Q: The target is a STAS domain-containing protein, with this sequence: MVQYLNQQLVVSGKIDFENAEQQYQAGLAIIKKQQSFPLVVDLTELEHGSTLALAVLVQWLRETPKNTGLHFKNVPEKMLKIIQACHLQDDLQMI

The starting binder is a nanobody, numbered sequentially along its chain: EVQLVESGGGVVQPGGSLRLSCVASRIDLGSEVSAWYRQTPGNQRDWLATILLFGITIYADSVKGRFTVSRDNAKNTVYLQMNSLRPEDTALYYCRDIDYDYWGQGTLVTVSS

Here is the predicted structure of the unmutated complex.
Amino acid sequence: MVQYLNQQLVVSGKIDFENAEQQYQAGLAIIKKQQSFPLVVDLTELEHGSTLALAVLVQWLRETPKNTGLHFKNVPEKMLKIIQACHLQDDLQMI
Amino acid sequence: EVQLVESGGGVVQPGGSLRLSCVASRIDLGSEVSAWYRQTPGNQRDWLATILLFGITIYADSVKGRFTVSRDNAKNTVYLQMNSLRPEDTALYYCRDIDYDYWGQGTLVTVSS
């Protein structure tokens, strides 16, 4: 599930092939309504950090000014390993 | 067991182009993250490019603008288009599946002046 709460984009639950497009569009709608960046993306409740979930995060990021408008909070440890393996650690601002 | 098979290597003159292919069996590359690496004798494998789901690509600075990674899901194949080749691009080129951490056997590219 993707929600706008406390001025943050909050991601919870699992992103899978059945829901990925819907989750992407929900987050994109939130991003497109932002008047200023960066927007914090809270991953605390993301279940199962996957390469599919990572692809959704990167797609969102690339819709922001200069591809730098998102800061990622509480990135799951499994997803950190995937980010490193994909050589994305310099592209994703993690807080 | 998953197999990745690279092909398209060969001898090319400086300034030339080659397209490498990585064909997979027993895994759907359309659902996977793939990457290209190269290795010269006595050195570790150098990362070149990654292709994520949804066609998102990332490149090492050393090849950005000269190399392009792409995927054809119908052929279960990932490509590396290499343009403006230089002698320092001479290496054994590998594809890798990131999710399952499988590697191909490599295809040799020689750029001779």

A: All structures and binding changes discussed here are computed, and none has been confirmed by measurement.

Q: Which direction does the predicted affinity move with E32S, in the binder's CDR1?

A: Sharply upward. Neither glutamate nor serine keeps a steady contact with the target. Elsewhere, the binder's framework Y37 gains a hydrogen bond and packing with target H87, while binder T50 stops packing against target C86. Removing a negative charge may help indirectly, but the contacts don't settle the cause. This variant becomes the working design.

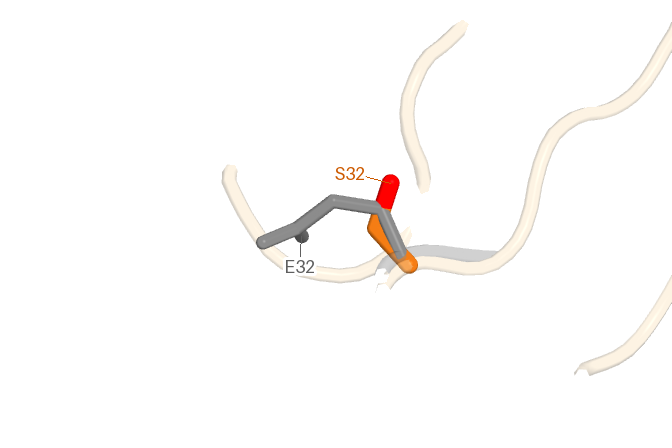
E32S, with no target residue near enough to draw; close-ups show old side chains in gray, new ones in orange and target residues in blue. Dashes in these pictures mark polar contacts in a single prediction; the description keeps to bonds found in a majority of the models.

Q: Following D99E in CDR3, how does the binder compare with the working design?

A: It is predicted to bind worse. Both acids hydrogen-bond to target T51 and rest against it. Binder T50 regains target C86, but binder Y37 loses its packing on target H87, and binder L52 leaves target L88. The longer glutamate may keep its bond by nudging the rest of the binder. D99 stays.

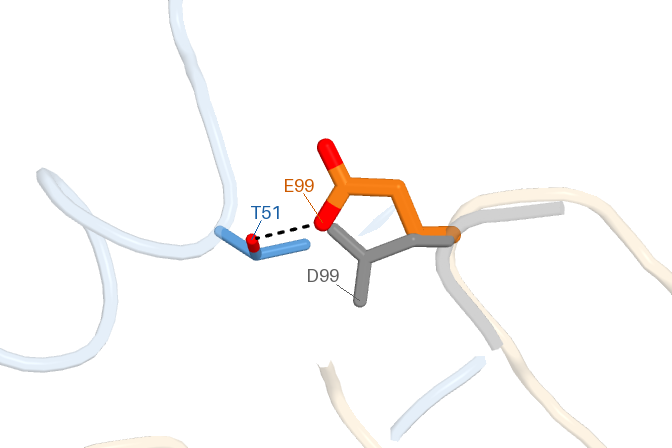
D99E beside target T51.

Q: Does L53V, in CDR2, weaken the interaction?

A: Yes, in the prediction it does. Leucine lies against target F17 and L52, whereas valine reaches only F17. Although binder T50 again meets target C86, the shorter side chain probably covers too little of this hydrophobic patch. The swap is dropped.

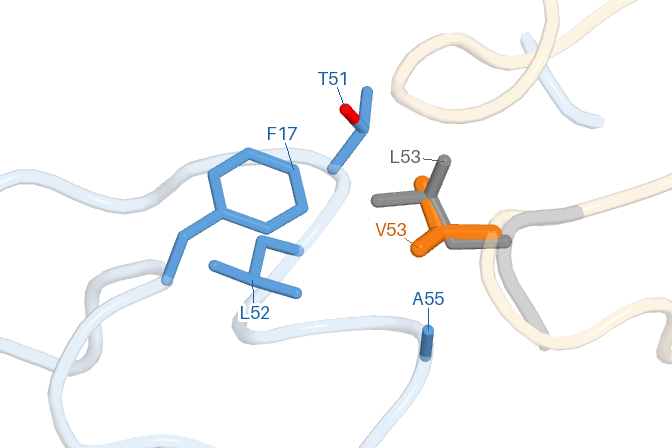
L53V with target F17, T51, L52 and A55.

Q: Where does affinity go with V33L+F54Y+T57D+R96L, spread over all three CDRs?

A: Far downward, by prediction. In the working design, binder V33 touches target T51, binder F54 covers target L52, A55 and Q59, binder T57 makes a backbone hydrogen bond to target R62, and binder R96 grazes target A85. The variant has no reliable modelled placement, so its contacts can't be read and no single swap can be blamed. None is kept.

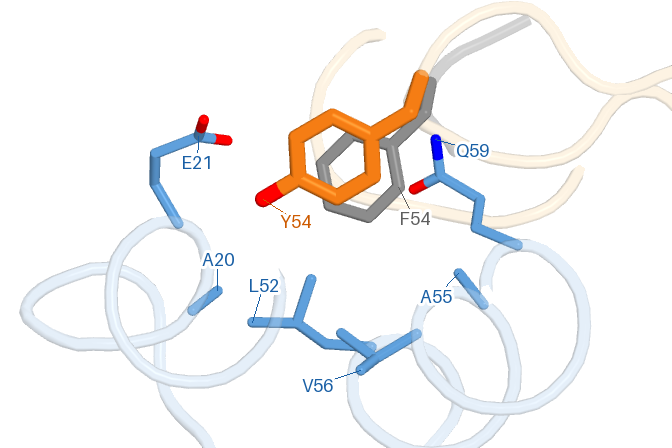
F54Y with target A20, E21, L52, A55, V56 and Q59.

Q: How does V33D+F54L+I58L+I98E, also spanning the CDRs, compare with the working design?

A: Its predicted binding is much worse, and it docks differently. Binder D33 hydrogen-bonds to target T51, where valine packed, and binder L54 has no lasting contact. Binder residue 58 moves from target L88 to K81 and I82, while residue 98 trades packing on target A85 for a salt bridge with K78. The new polar bonds apparently fail to make up for the lost hydrophobic fit. The set is discarded.

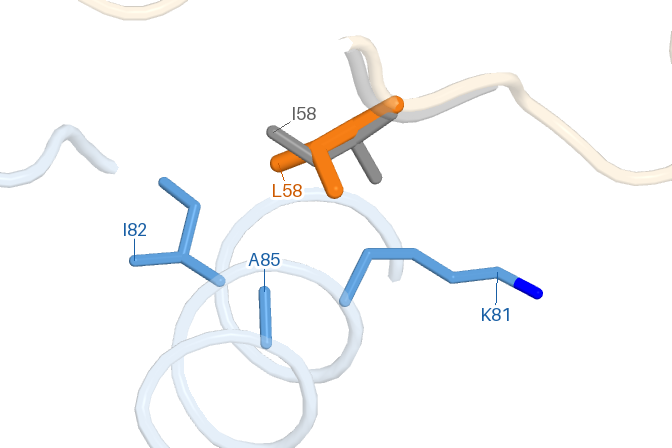
I58L near target K81, I82 and A85, with the old binder superimposed on the new pose.

Q: Does S31N, in CDR1, loosen the binder's hold?

A: No, the predicted interaction is essentially unaffected. Serine only brushes target F17, and asparagine packs against it. A small polar amide probably gains little from an aromatic ring. The working design keeps S31.

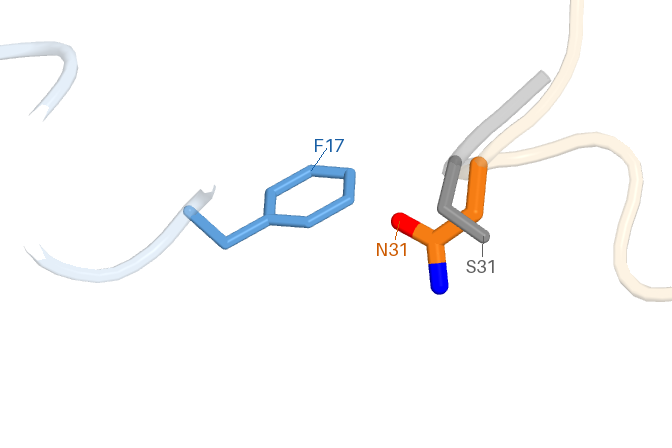
S31N next to target F17.

Q: Which way does affinity move with S31K+L52Y+I56F+T57S, in CDR1 and CDR2?

A: The prediction falls steeply. Beforehand, binder S31 skims target F17, binder L52 sits against target V58, C86 and L88, binder I56 meets target A55, V58 and Q59, and binder T57 bonds through its backbone to target R62. Afterward, no dependable pose emerges. The new aromatic rings may crowd spaces suited to aliphatic side chains, though the swaps aren't separated. All are left behind.

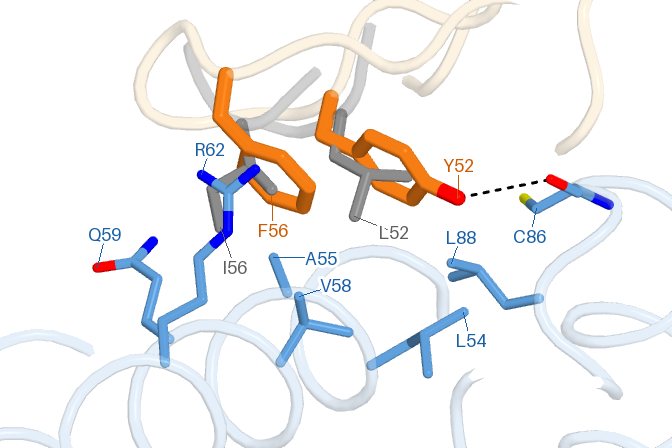
L52Y and I56F among target L54, A55, V58, Q59, R62, C86 and L88.

Q: With R96L alone, in CDR3, how does the binder fare against the working design?

A: It is expected to bind worse. Arginine makes only glancing contact with target A85, and leucine makes no steady contact at all. Binder T50 and I98 both gain packing on target C86, so the contacts don't explain the decline. Arginine's charge or its support of the loop may matter, and it stays.

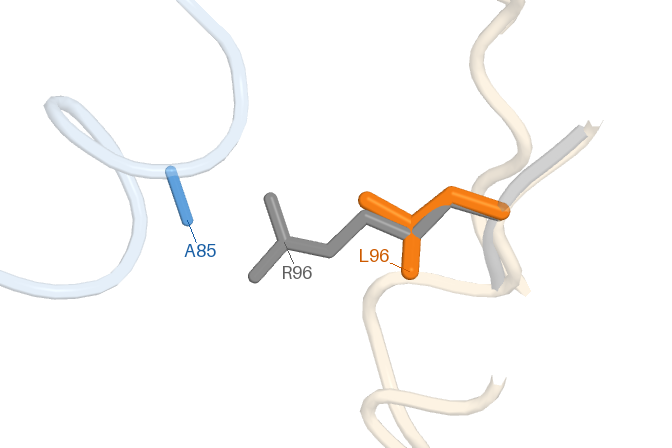
R96L near target A85.

Q: Does L53Y+D99E, pairing CDR2 with CDR3, weaken the interaction?

A: Yes, the modelled interaction weakens. Tyrosine keeps leucine's contacts with target F17 and L52 and adds T51 and A55, while glutamate retains the bond to target T51. However, binder Y37 stops packing on target H87, and binder L52 loses target V58 and L88. D99E was already unfavorable alone, so this says little about the tyrosine. The pair is not adopted.

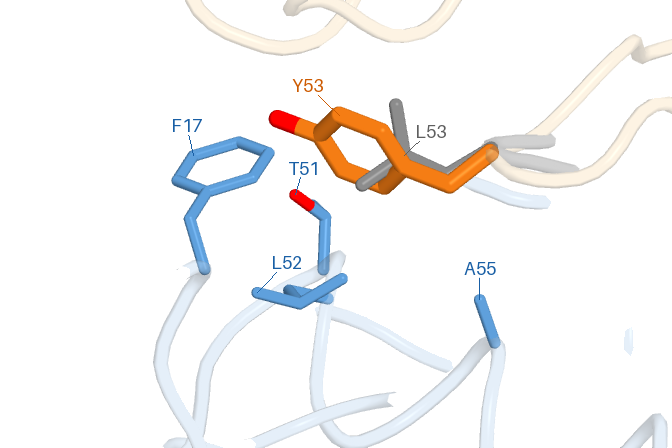
L53Y with target F17, T51, L52 and A55.

Q: What direction does affinity take with S31Y+T50I+I56N+D99S, across the three CDRs?

A: Strongly downward in the prediction. Binder S31 had been at the edge of target F17, binder T50 hydrogen-bonded to the backbone of target C86, binder I56 lay on target A55, V58 and Q59, and binder D99 bonded to target T51. The variant's placement is too uncertain to interpret. Losing a hydroxyl, a hydrophobic side chain and a carboxylate together could be costly, but their shares are unknown. Nothing carries forward.

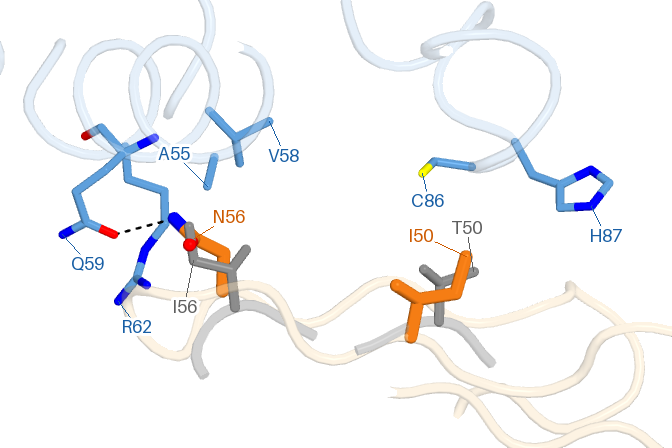
I56N and T50I with target A55, V58, Q59, R62, C86 and H87.

Q: Following V33I+L53F+I58L+D99E, again in all three CDRs, how does binding compare?

A: It is computed to be much worse than the working design's. The swapped residues keep their target partners, with binder I33 adding C86 and binder F53 adding A55. More packing appears elsewhere, but binder Y37 loses target H87, and binder T50 loses its hydrogen bond to target C86. Added bulk may shift the fit, though D99E clouds the comparison. The working design stands.

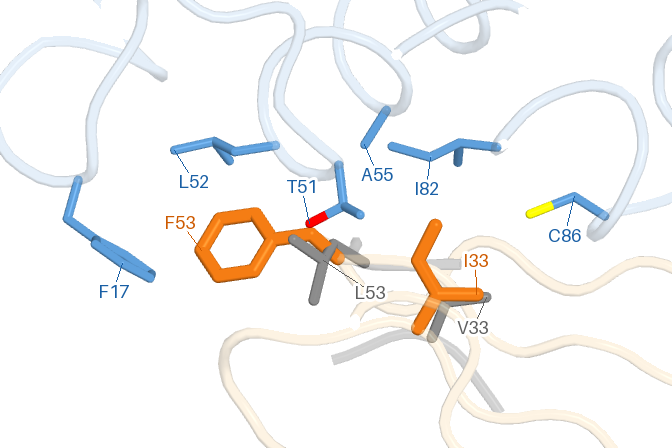
L53F and V33I with target F17, T51, L52, A55, I82 and C86.

Q: Does V33A+L53Y, in CDR1 and CDR2, weaken the interaction?

A: No, it is predicted to tighten. Alanine keeps valine's packing on target T51 and adds a backbone hydrogen bond to it. Tyrosine, like leucine, covers target F17 and L52. Binder L52 gains target A55, and binder F54 gains target Y24. Binder T50 trades its hydrogen bond to target C86 for packing, and binder Y37 lets go of target H87, so those bonds look dispensable. The smaller alanine may let CDR1 settle closer, but credit belongs to the pair, and both enter the working design.

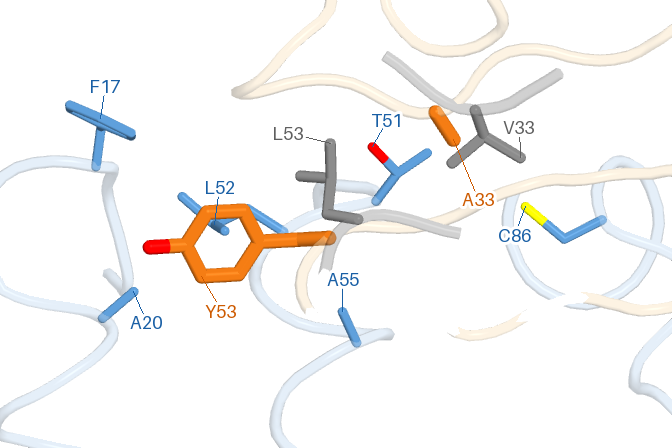
L53Y and V33A with target F17, A20, T51, L52, A55 and C86.

Q: Which direction does affinity move with L52G, in the binder's CDR2?

A: Far downward, as modelled. Leucine packs against target A55, while glycine has no side chain and holds no contact. Binder F54 also loses target Y24, although binder Y37 gains a bond to the backbone of target A85. Glycine probably leaves a hollow and loosens the loop. Leucine stays.

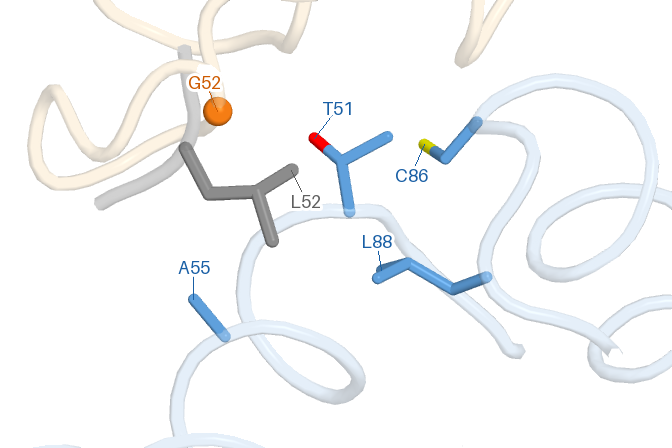
L52G with target T51, A55, C86 and L88.

Q: How does R96H+I98L, both in CDR3, compare with the working design?

A: It is predicted to bind much worse. Histidine loses arginine's faint contact with target A85. Leucine keeps isoleucine's packing on target A85 and C86 but misses T51. Isoleucine's branching may suit that spot, yet replacing R96 was unfavorable before, so either swap could be responsible. Neither is retained.

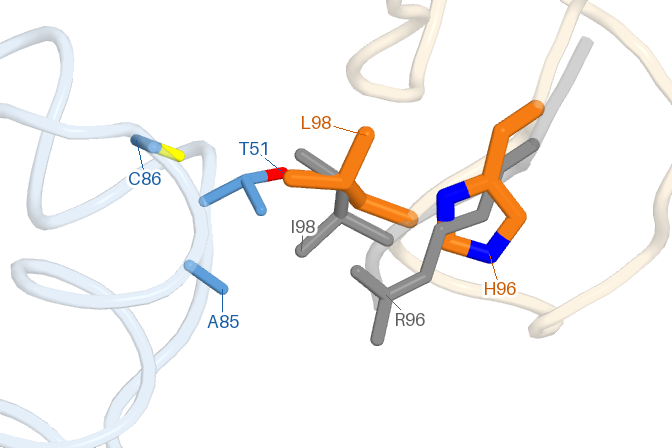
I98L and R96H with target T51, A85 and C86.

Q: Does D28T+G30A+S31Y in CDR1, together with I58T in CDR2, weaken binding?

A: No, predicted binding strengthens. Binder positions 28 and 30 have no steady target contact before or after. Binder Y31 packs on target F17, as serine now did, while binder Y53 leaves it. Binder T58 keeps isoleucine's contact with target L88 and adds a hydrogen bond to the backbone of target C86, and binder L52 gains target L54 and L88. Threonine's mix of methyl and hydroxyl plausibly suits this site, though no swap is isolated. All four join the working design.

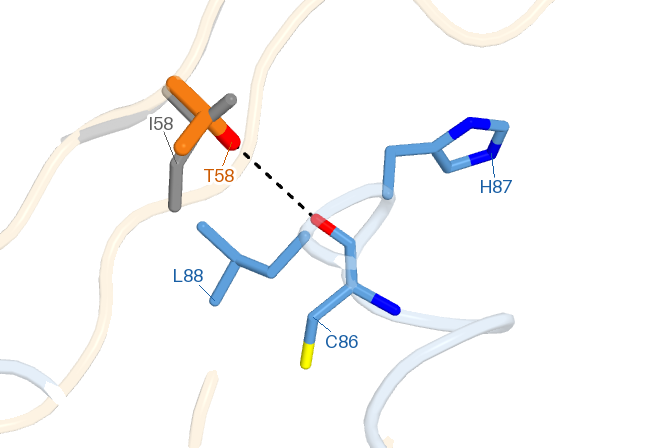
I58T with target C86, H87 and L88.

Q: Where does affinity go with Y53L, returning that CDR2 position to leucine?

A: Steeply downward, according to the prediction. Both side chains touch target L52, but their neighbors shift. Binder F54 exchanges target Y24 and V56 for L52, and the hydrogen bond to the backbone of target C86 passes from binder T58 to T50. In this background, tyrosine seems to help by positioning the loop. It stays.

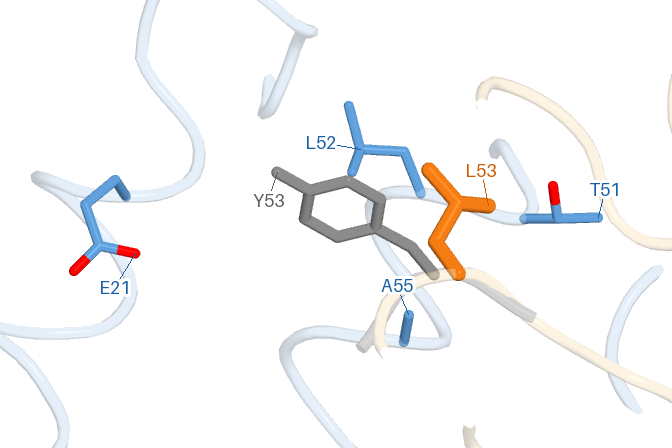
Y53L with target E21, T51, L52 and A55.

Q: Following L52Q in CDR2, how does the binder measure up to the working design?

A: Its computed binding is far worse. Leucine nestles against target L54, A55 and L88, whereas glutamine only skims these and target T51 and V58. Binder T50 and T58 both lose target C86, and T58 also leaves target L88. A polar amide probably suits this hydrophobic hollow poorly, so the swap is dropped.

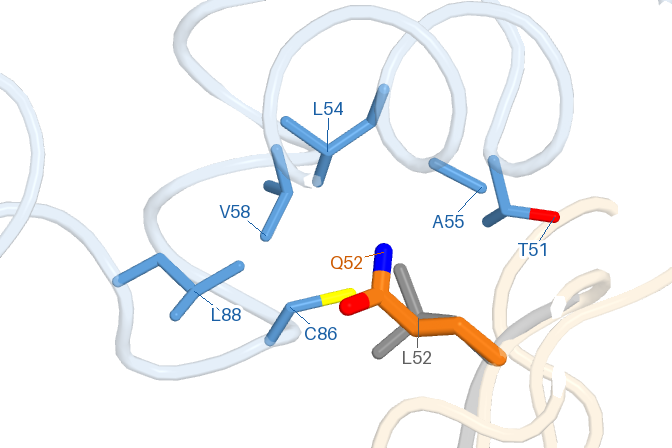
L52Q among target T51, L54, A55, V58, C86 and L88.

Q: Does L52F+T57V, both in CDR2, weaken the interaction?

A: Yes, the predicted weakening is large. Phenylalanine keeps target L54 and L88 but exchanges A55 for C86. Valine, like threonine, hardly reaches target R62. Binder I56 loses target A55, binder T50 loses target C86, and binder T58 loses its hydrogen bond there. The ring may be too bulky, although T57V could contribute. Neither is kept.

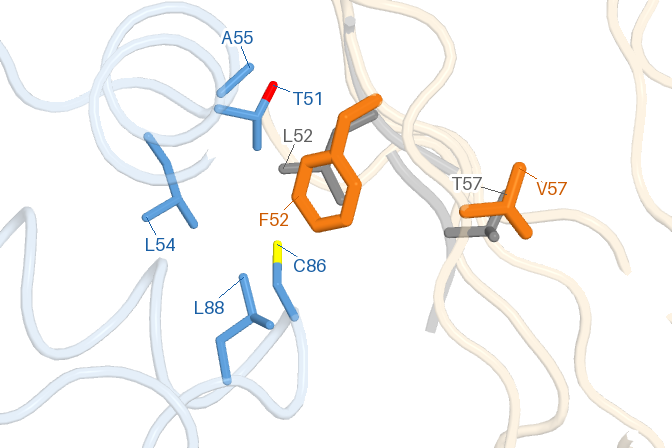
L52F and T57V with target T51, L54, A55, C86 and L88.

Q: Which design comes out best overall?

A: The one carrying D28T+G30A+S31Y+E32S+V33A+L53Y+I58T. It has a confidently modelled interface and is predicted to bind far better than the starting binder.

Its sequence is: EVQLVESGGGVVQPGGSLRLSCVASRITLAYSASAWYRQTPGNQRDWLATILYFGITTYADSVKGRFTVSRDNAKNTVYLQMNSLRPEDTALYYCRDIDYDYWGQGTLVTVSS

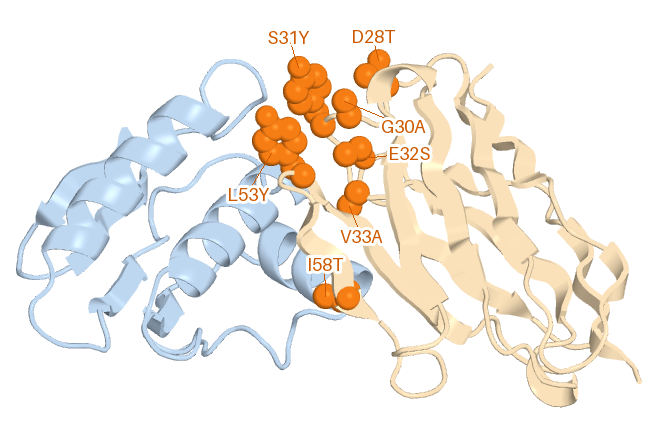
The final complex, with the target pale blue, the binder pale orange and side chains that differ from the start as orange spheres.

Q: What does this target want from a binder?

A: The predictions favor a closely fitted hydrophobic CDR2 against the helix running through target T51 to R62. Binder position 52 wants leucine, beside target L54, A55 and L88. Tyrosine suits binder position 53, on target L52. Binder F54 spreads over target Y24, A55, V56 and Q59, and binder I56 covers target A55, V58 and R62, though neither was varied alone.

Around that core, the favored design sets a small A33 and a short, acidic D99 against target T51, both hydrogen-bonding to it. Binder T58 bonds to the backbone of target C86, binder T50 and I98 pack on that cysteine, binder W47 meets target H87, and binder Y31 covers target F17. Serine at binder position 32 and arginine at 96 are preferred despite little direct contact.

The predictions argue against shrinking binder position 52 or making it polar, and probably against putting a ring there. They also disfavor smaller aliphatic side chains at 53, glutamate at 32 or 99, and replacing R96.